# A nanobody against a bacterial ChsH2 C-terminal OB-fold protein

The surface this nanobody covers is a patch of β-strands bordered by loops, some largely hydrophobic and one rich in charged residues. It belongs to a bacterial ChsH2 C-terminal OB-fold domain-containing protein.

Target sequence: MSRRAPHLTHERTYFMSEENAASGPLPVVDFLKLPEGGDPFLEGHKCSSCDAVYLGERKACSKCGARGTIEATKLANTGTLYVYSIVHRSFPGIEVPYVSAIVDLDGGGTVKGNLINVEADPEKIEFGMPVEVVYKDALGRKDREGNSYLSYFFQPRS

Starting nanobody: QVQLVETGGGLVQAGGSLRLSCAASGNISILLLMGWFRQAPGKQRELVAAINDRGDTDYADSVKGRFTISRDNTKGSVYLQMNSLKPEDTAVYYCAAGSLYLLDDLWRYWGRGTQVTVSS

This is the structural model for those sequences.
């Protein structure tokens, strides 16, 4: 999907506020899908031959070698925490600490992202803990054209 | 989508200078972090310099004082001025960029690289 660059004077007719309802938030990555009239979701690509799941498109399965078996699939919104790291130092302009995580989604797909709504403390985070995907504004940041962005995060599932 | 294209590599004598340029095209307004990495044969790719959209910079210790990163936010371009070059600086240099919106994948976009060779 290609989105045309936002235009500050583009009057395409709808308002979430009076000034910018025309365009809603943009996704931060290609595999985050924002269907009209539906909820956001993560898209994967599943091999029908061996059930391997990838985030990017593939012509051939990297696991089993089959061709023509890769189909788009909607990834689950739940999973388990595989590994994490608490990042205490990063590039300028990035607030620390934050939790980088790798999550195994139910039904397939291993996805890297940030774990939020948890204290950044190893005594508060357990390997294998149940998590869910949430979709939120991307840290309150806008691009130079004023567009906001929707990102995905993981959080503990209660 | 963003595409990055490096130029300015080449062969230079030790002690000399080169200036690398990286042109970004596509949705360049999302590029809050840009930088340069390098990879010598048989070695891991390493960060050389990074710059954010406010002009704050970070450098590898091995290049501090010799290399300067700069950026033109309007053009979506990033530059690496390399002075006092040493044979150890010989590598393929890669432009990289990303969005601060994904803290777990800060370097999402990469160029194909440009060769820098420093002869002794």
């Amino acid at each position: 999907m290609s989105r045309r660059a936002p235009h500050l004077t583009h009057e395409r007719t709808y308002f979430m506020s009076e000034e910018n309802a025309a365009s809603g938030p943009l996704p931060v990555v290609d595999f985050l899908k924002l269907p009209e009239g539906g909820d956001p979701f993560l898209e994967g690509h599943k091999c029908s031959s061996c059930d391997a799941v990838y985030l990017g498109e593939r012509k051939a399965c990297s696991k089993c070698g089959a061709r023509g078996t890769i189909e788009a699939t909607k990834l689950a919104n739940t999973g388990t925490l595989y590994v994490y790291s608490i990042v205490h130092r990063s590039f300028p302009g990035i607030e620390v600490p934050y939790v980088s995580a790798i999550v195994d989604l139910d039904g397939g797909g291993t996805v890297k992202g940030n774990l939020i709504n948890v204290e950044a403390d190893p005594e508060k985070i357990e390997f294998g803990m149940p998590v869910e995907v949430v979709y939120k504004d991307a840290l309150g940041r806008k691009d130079r054209e004023g567009n906001s962005y929707l990102s995905y995060f993981f959080q503990p599932r209660s | 989508q963003v595409q990055l294209v490096e130029t300015g590599g080449g062969l230079v004598q030790a002690g000399g200078s080169l200036r690398l340029s990286c042109a970004a095209s596509g949705n360049i307004s999302i590029l809050l972090l840009m930088g340069w990495f390098r990879q010598a044969p048989g070695k891991q790719r390493e960060l050389v310099a990074a710059i954010n959209d406010r002009g704050d910079t970070d450098y590898a210790d091995s290049v501090k004082g010799r290399f300067t990163i700069s950026r033109d936010n309007t053009k979506g371009s990033v530059y690496l001025q390399m002075n006092s070059l040493k044979p150890e600086d010989t590598a393929v240099y890669y432009c990289a960029a990303g969005s601060l919106y994904l803290l777990d994948d800060l370097w999402r976009y990469w160029g194909r690289g440009t060769q820098v060779t420093v002869s002794s």

All structures and binding changes here are computed, not measured in the lab. Numbering is sequential along each chain, without an antibody scheme. Substitutions are always in the binder, and each variant is built on and compared with the running best.

## CDR3 and its neighbours on the strand patch

The first variant combines A50D and L103T. Binder A50 grazes target F91, while L103 rests on target Y98 and L139, its backbone hydrogen-bonding to Y98. Predicted affinity is compromised. No reliable pose emerges, so contacts cannot explain the loss, and neither substitution can be singled out.

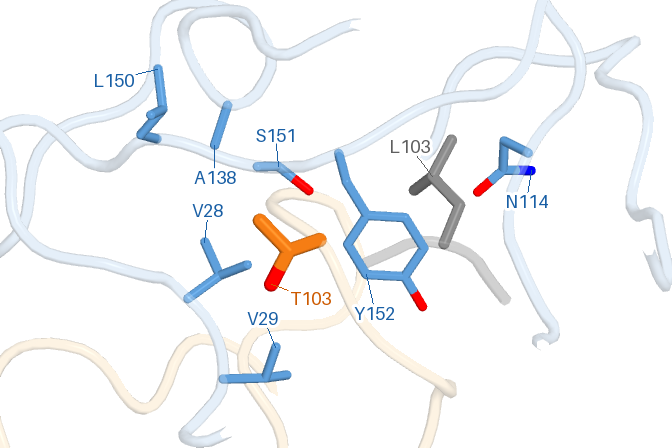
L103T laid onto the earlier pose, with the old side chain gray, the new one orange, and target residues including V28, N114 and Y152 blue. The close-ups each come from a single predicted structure, whose polar contacts are dashed; the discussion ignores those that don't recur across predictions.

Y101A removes a ring that lies against target V28, A138, R141 and Y149. In its presence, modelled binding appears essentially unaffected. Alanine keeps V28 and gains a backbone hydrogen bond to target S151, which may offset the lost packing. The starting design remains the running best.

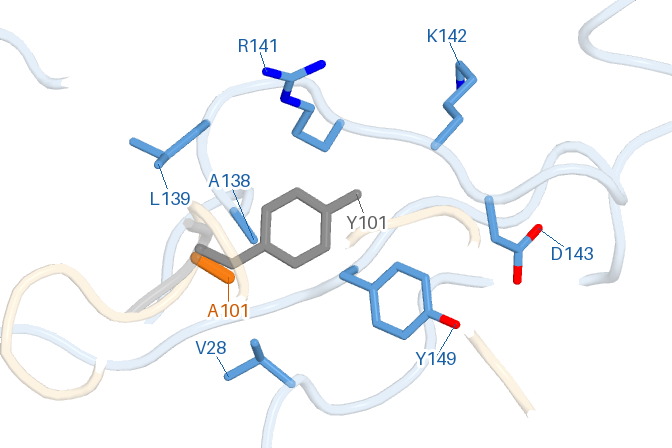
Y101A beside target V28, A138, R141 and Y149.

I30R and D104Y come together. Binder I30 touches target Y149, and D104 sits on target K112 and G113, hydrogen-bonding to both and to N114. Binding-wise, the variant is predicted to be improved, and it becomes the running best. R30 keeps Y149 and bonds to the backbone of target V28, while Y104 extends its packing to N114 and target Y152, also bonding to the latter. Either substitution could be responsible.

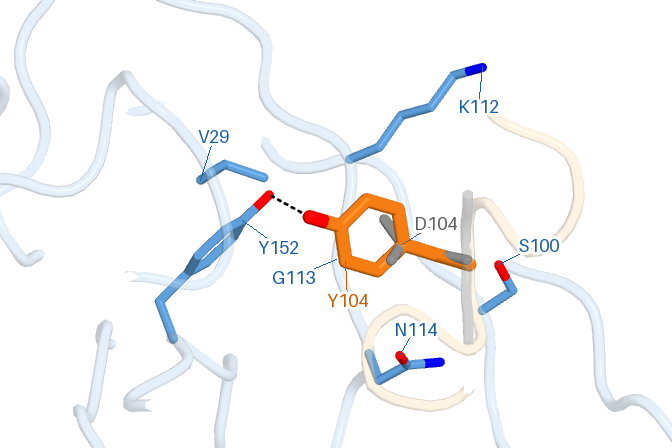
D104Y beside target K112, G113, N114 and Y152.

Y104N replaces that ring spanning target K112, G113, N114 and Y152. Computed affinity drops, so tyrosine stays. Asparagine hydrogen-bonds to target S100 but gives up N114 and Y152, suggesting that broad coverage of these strands is worth more than a small polar contact.

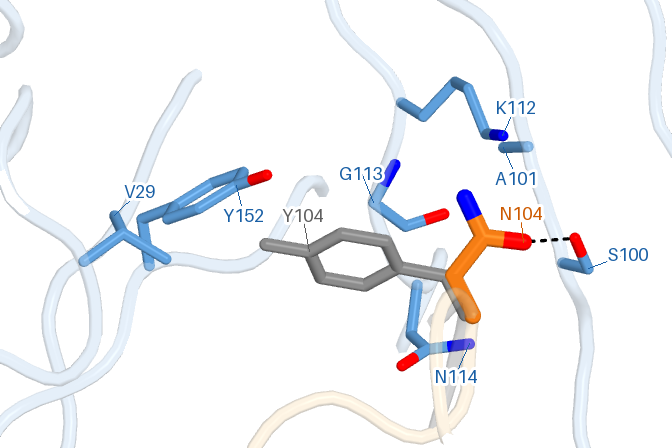
Y104N beside target S100, K112, G113 and Y152.

## CDR1 and CDR2 at the flanking loops

S29N alters a residue that touches target D143 and E145 and pairs backbone to backbone with R144. With it, predicted binding appears unaffected, and it is not kept. Asparagine preserves these contacts and adds a hydrogen bond to E145, perhaps worth little in competition with water.

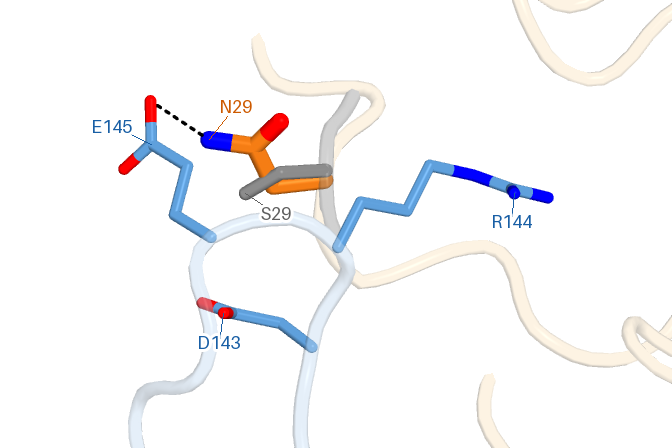
S29N beside target D143, R144 and E145.

N52Y replaces an amide that hydrogen-bonds to the backbone of target P92. The variant's modelled binding is severely impaired. Tyrosine only brushes P92, and binder S29 loses its packing against target D143. The lost bond, the added bulk or both could be to blame.

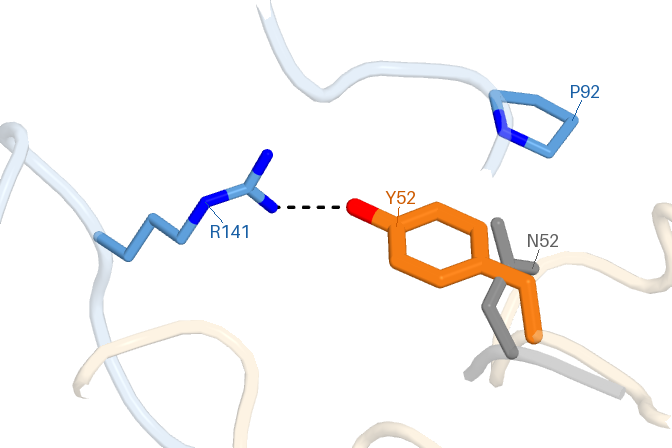
N52Y beside target P92 and R141.

N52V changes the same partner of target P92. Expected affinity is about unaltered, and asparagine stays. Valine also loses the bond, which points to bulk as tyrosine's problem, although new backbone bonds from binder I28 and L31 to target R144 may compensate here.

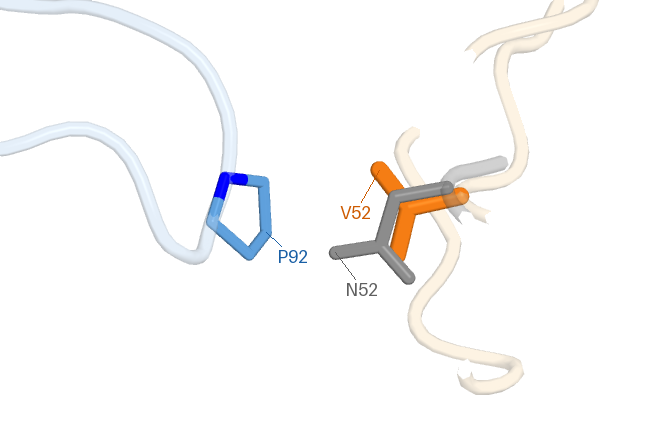
N52V beside target P92.

## The hydrophobic contacts and the charged loop

L103F changes the leucine lying on target Y98 and L139. In its presence, computed binding appears diminished. The ring reaches target I94 and N114 too, but binder N52, L100 and Y101 lose contacts with target P92, R141 and D143, respectively. It probably fits at its neighbours' expense.

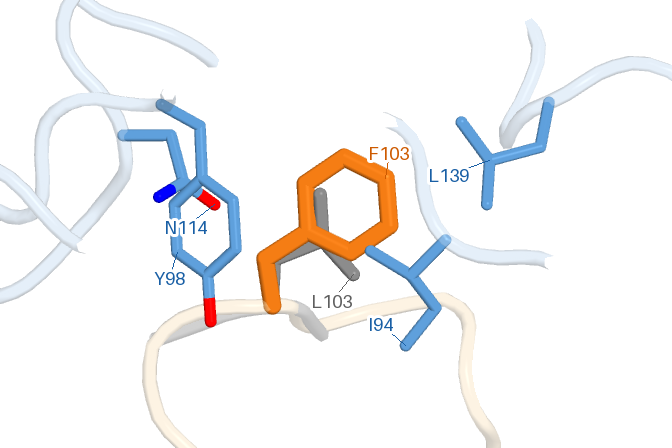
L103F among target I94, Y98, N114 and L139.

A50Y and L102Y enlarge an alanine that skims target F91 and a leucine on target V28 and V29. Binding-wise, the variant is predicted to be impaired. Y50 packs against target F91 and P92, and Y102 keeps both valines, but binder N52 and D58 lose contacts with P92. Crowding there is plausible, though neither substitution is isolated.

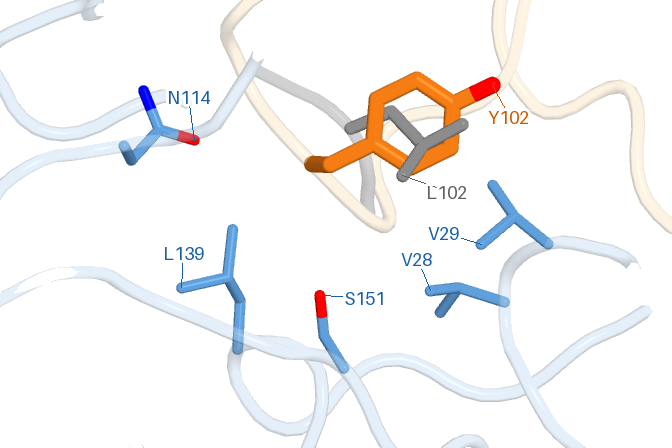
L102Y beside target V28, V29 and L139.

S29A and Y101F each remove a hydroxyl. Binder S29 lies along target D143 to E145, while Y101 touches target V28, A138, R141, K142 and Y149 and bonds to the D143 backbone. Predicted affinity improves, and both are carried forward. A29 retains serine's contacts, F101 trades its bond for packing on D143, and the backbone of binder L100 now bonds to R141. The loops may settle together better, but the credit cannot be divided.

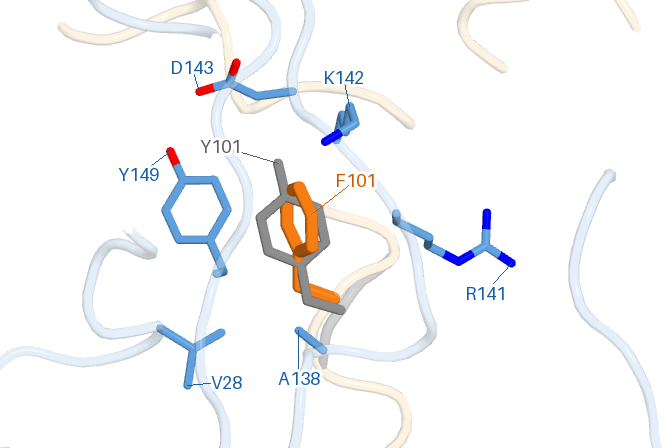
Y101F among target V28, R141, D143 and Y149.

L32E and L103W replace a leucine at the fringe of target K142 to R144 and the one on target Y98 and L139. With both present, modelled binding appears sharply diminished. E32 hardly reaches D143, W103 adds target I94 and E95, and binder L47 and N52 lose target F91 and P92, respectively. As with L103F, bulk may shift the interface, though the new charge could contribute.

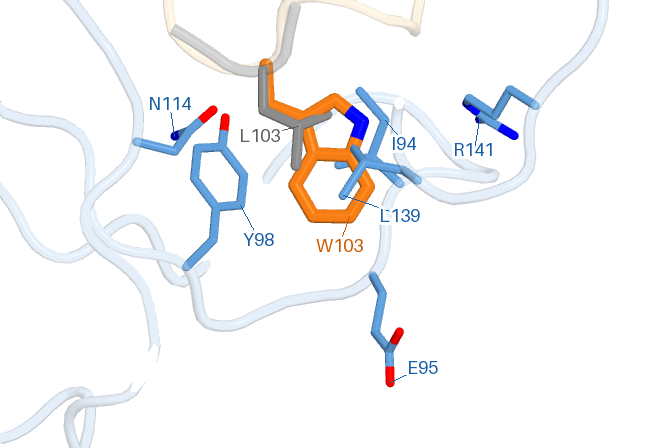
L103W among target I94, E95, Y98 and L139.

L33D changes a CDR1 leucine resting on target F91. The variant's predicted binding is badly impaired. There is no dependable pose to inspect, but a carboxylate would probably pay heavily for shedding water beside a phenyl ring.

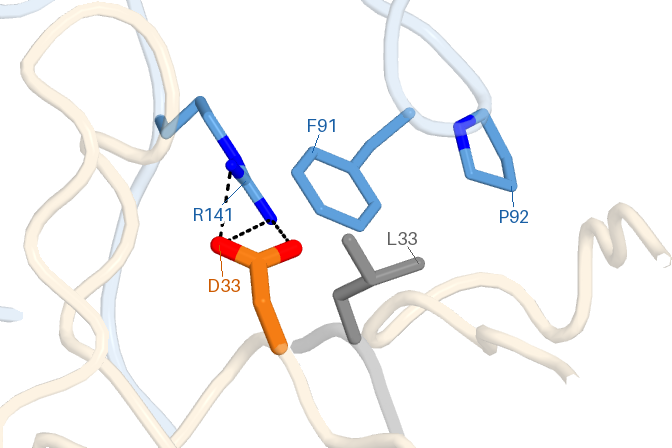
L33D with target F91, P92 and R141.

## The strands and the surface around target V28

Y104W swaps the ring that covers target K112 to N114 and Y152. Computed affinity is much the same, so tyrosine stays. Tryptophan loses N114 and the hydrogen bond to Y152 but reaches target V29. Given the asparagine result, a broad aromatic face seems to be what counts.

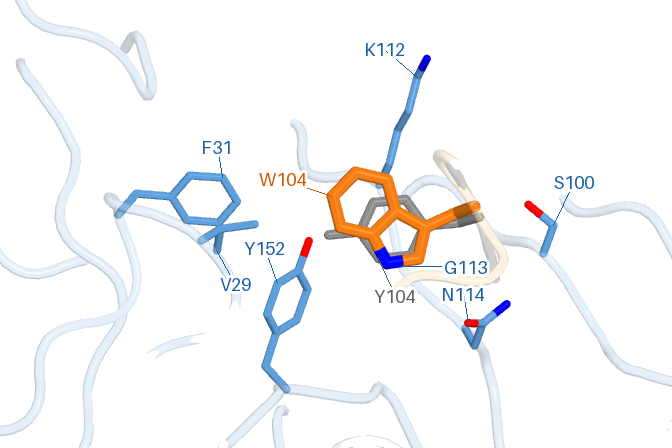
Y104W beside target V29, K112, G113 and Y152.

F101M replaces the ring among target V28, A138, R141, K142, D143 and Y149. In its presence, predicted binding appears enhanced, making this the running best. Methionine keeps all but D143, and binder L103 gains a backbone bond to target N114. A flexible hydrophobic chain may let CDR3 seat more comfortably.

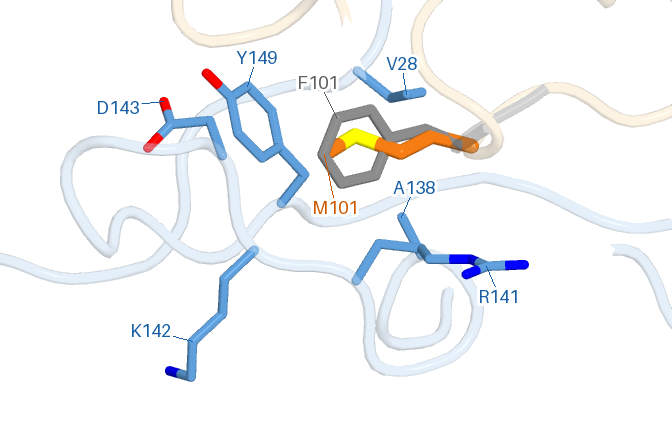
F101M among target V28, A138, R141, K142 and Y149.

R30Y changes the arginine that leans on target Y149 and bonds to the backbone of target V28. Binding-wise, the variant is computed to be about unchanged, and arginine stays. Tyrosine reproduces both contacts, suggesting that the positive charge is dispensable.

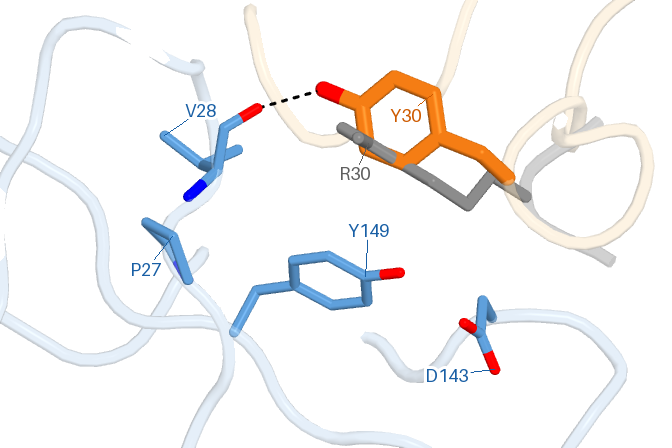
R30Y beside target P27, V28 and Y149.

L100Q and L102W come as a pair. Binder L100 touches target I94 and R141, with a backbone bond to the latter, and L102 covers target V28 and V29. Expected affinity is compromised. Q100 loses that bond, while W102 bonds to the V28 backbone but leaves V29. Either could have unsettled the loop.

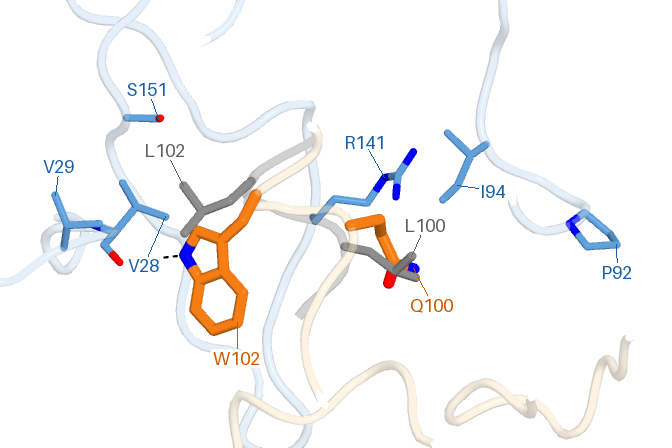
L100Q and L102W with target V28, V29, I94 and R141.

R30W and M101I alter residues that share target V28 and Y149, with M101 also touching target A138, R141 and K142. With both present, modelled binding appears greatly diminished. W30 keeps only Y149, I101 keeps only R141 and Y149, and binder L103 and Y104 lose their backbone bonds to target N114. Losing the hold on V28 may be the cause, or β-branching may distort CDR3.

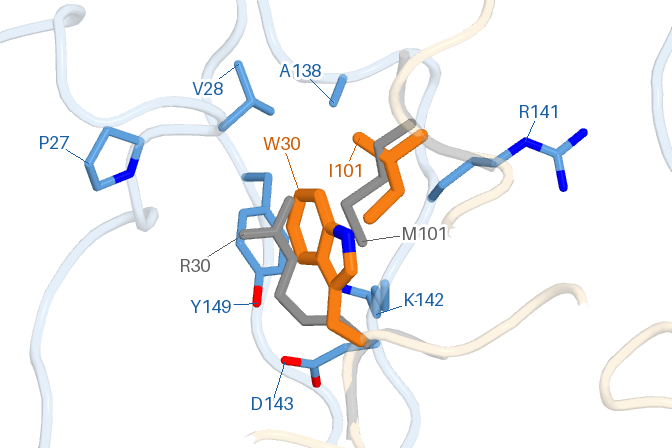
M101I and R30W with target V28, A138, R141 and Y149.

## The interface as a whole

The overall best design carries S29A, I30R, Y101M and D104Y. It is predicted to bind far better than the start, with moderate confidence in the modelled interface.

Final sequence: QVQLVETGGGLVQAGGSLRLSCAASGNIARLLLMGWFRQAPGKQRELVAAINDRGDTDYADSVKGRFTISRDNTKGSVYLQMNSLKPEDTAVYYCAAGSLMLLYDLWRYWGRGTQVTVSS

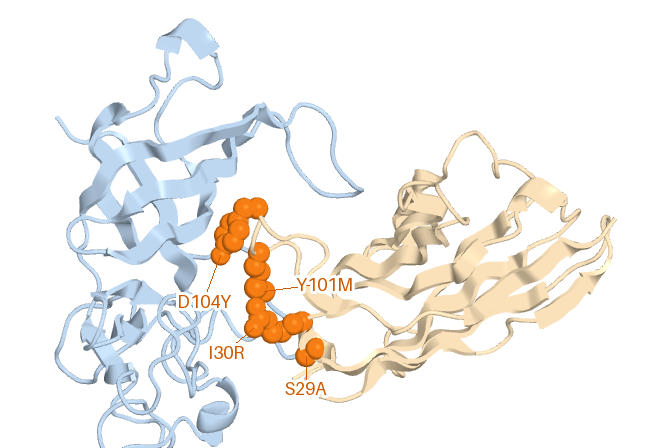
The final complex, with the target pale blue, the binder pale orange and the side chains that differ from the start as orange spheres.

The predictions favor a largely hydrophobic CDR3. Binder position 104 does best with an aromatic ring across target K112, G113 and Y152. Position 101 prefers methionine to phenylalanine between target V28 and the charged loop, and leucines remain the best choice tried at 100, 102 and 103.

In CDR1, position 30 suits a side chain that can lie on target Y149 while donating a hydrogen bond to the V28 backbone, as arginine and tyrosine do. Alanine suffices at 29, where the bond to target R144 comes from the backbone. Around target F91, binder L33, L47, L106 and W107 supply a nonpolar surface, while a compact residue at 52 sits beside target P92.

The predictions argue against aspartate at 33 and aromatic bulk at 52 or 103. Larger residues at 50 and 102 are also suspect, though they appear only in paired substitutions. Extra local contact tends not to pay when neighbouring loops lose theirs.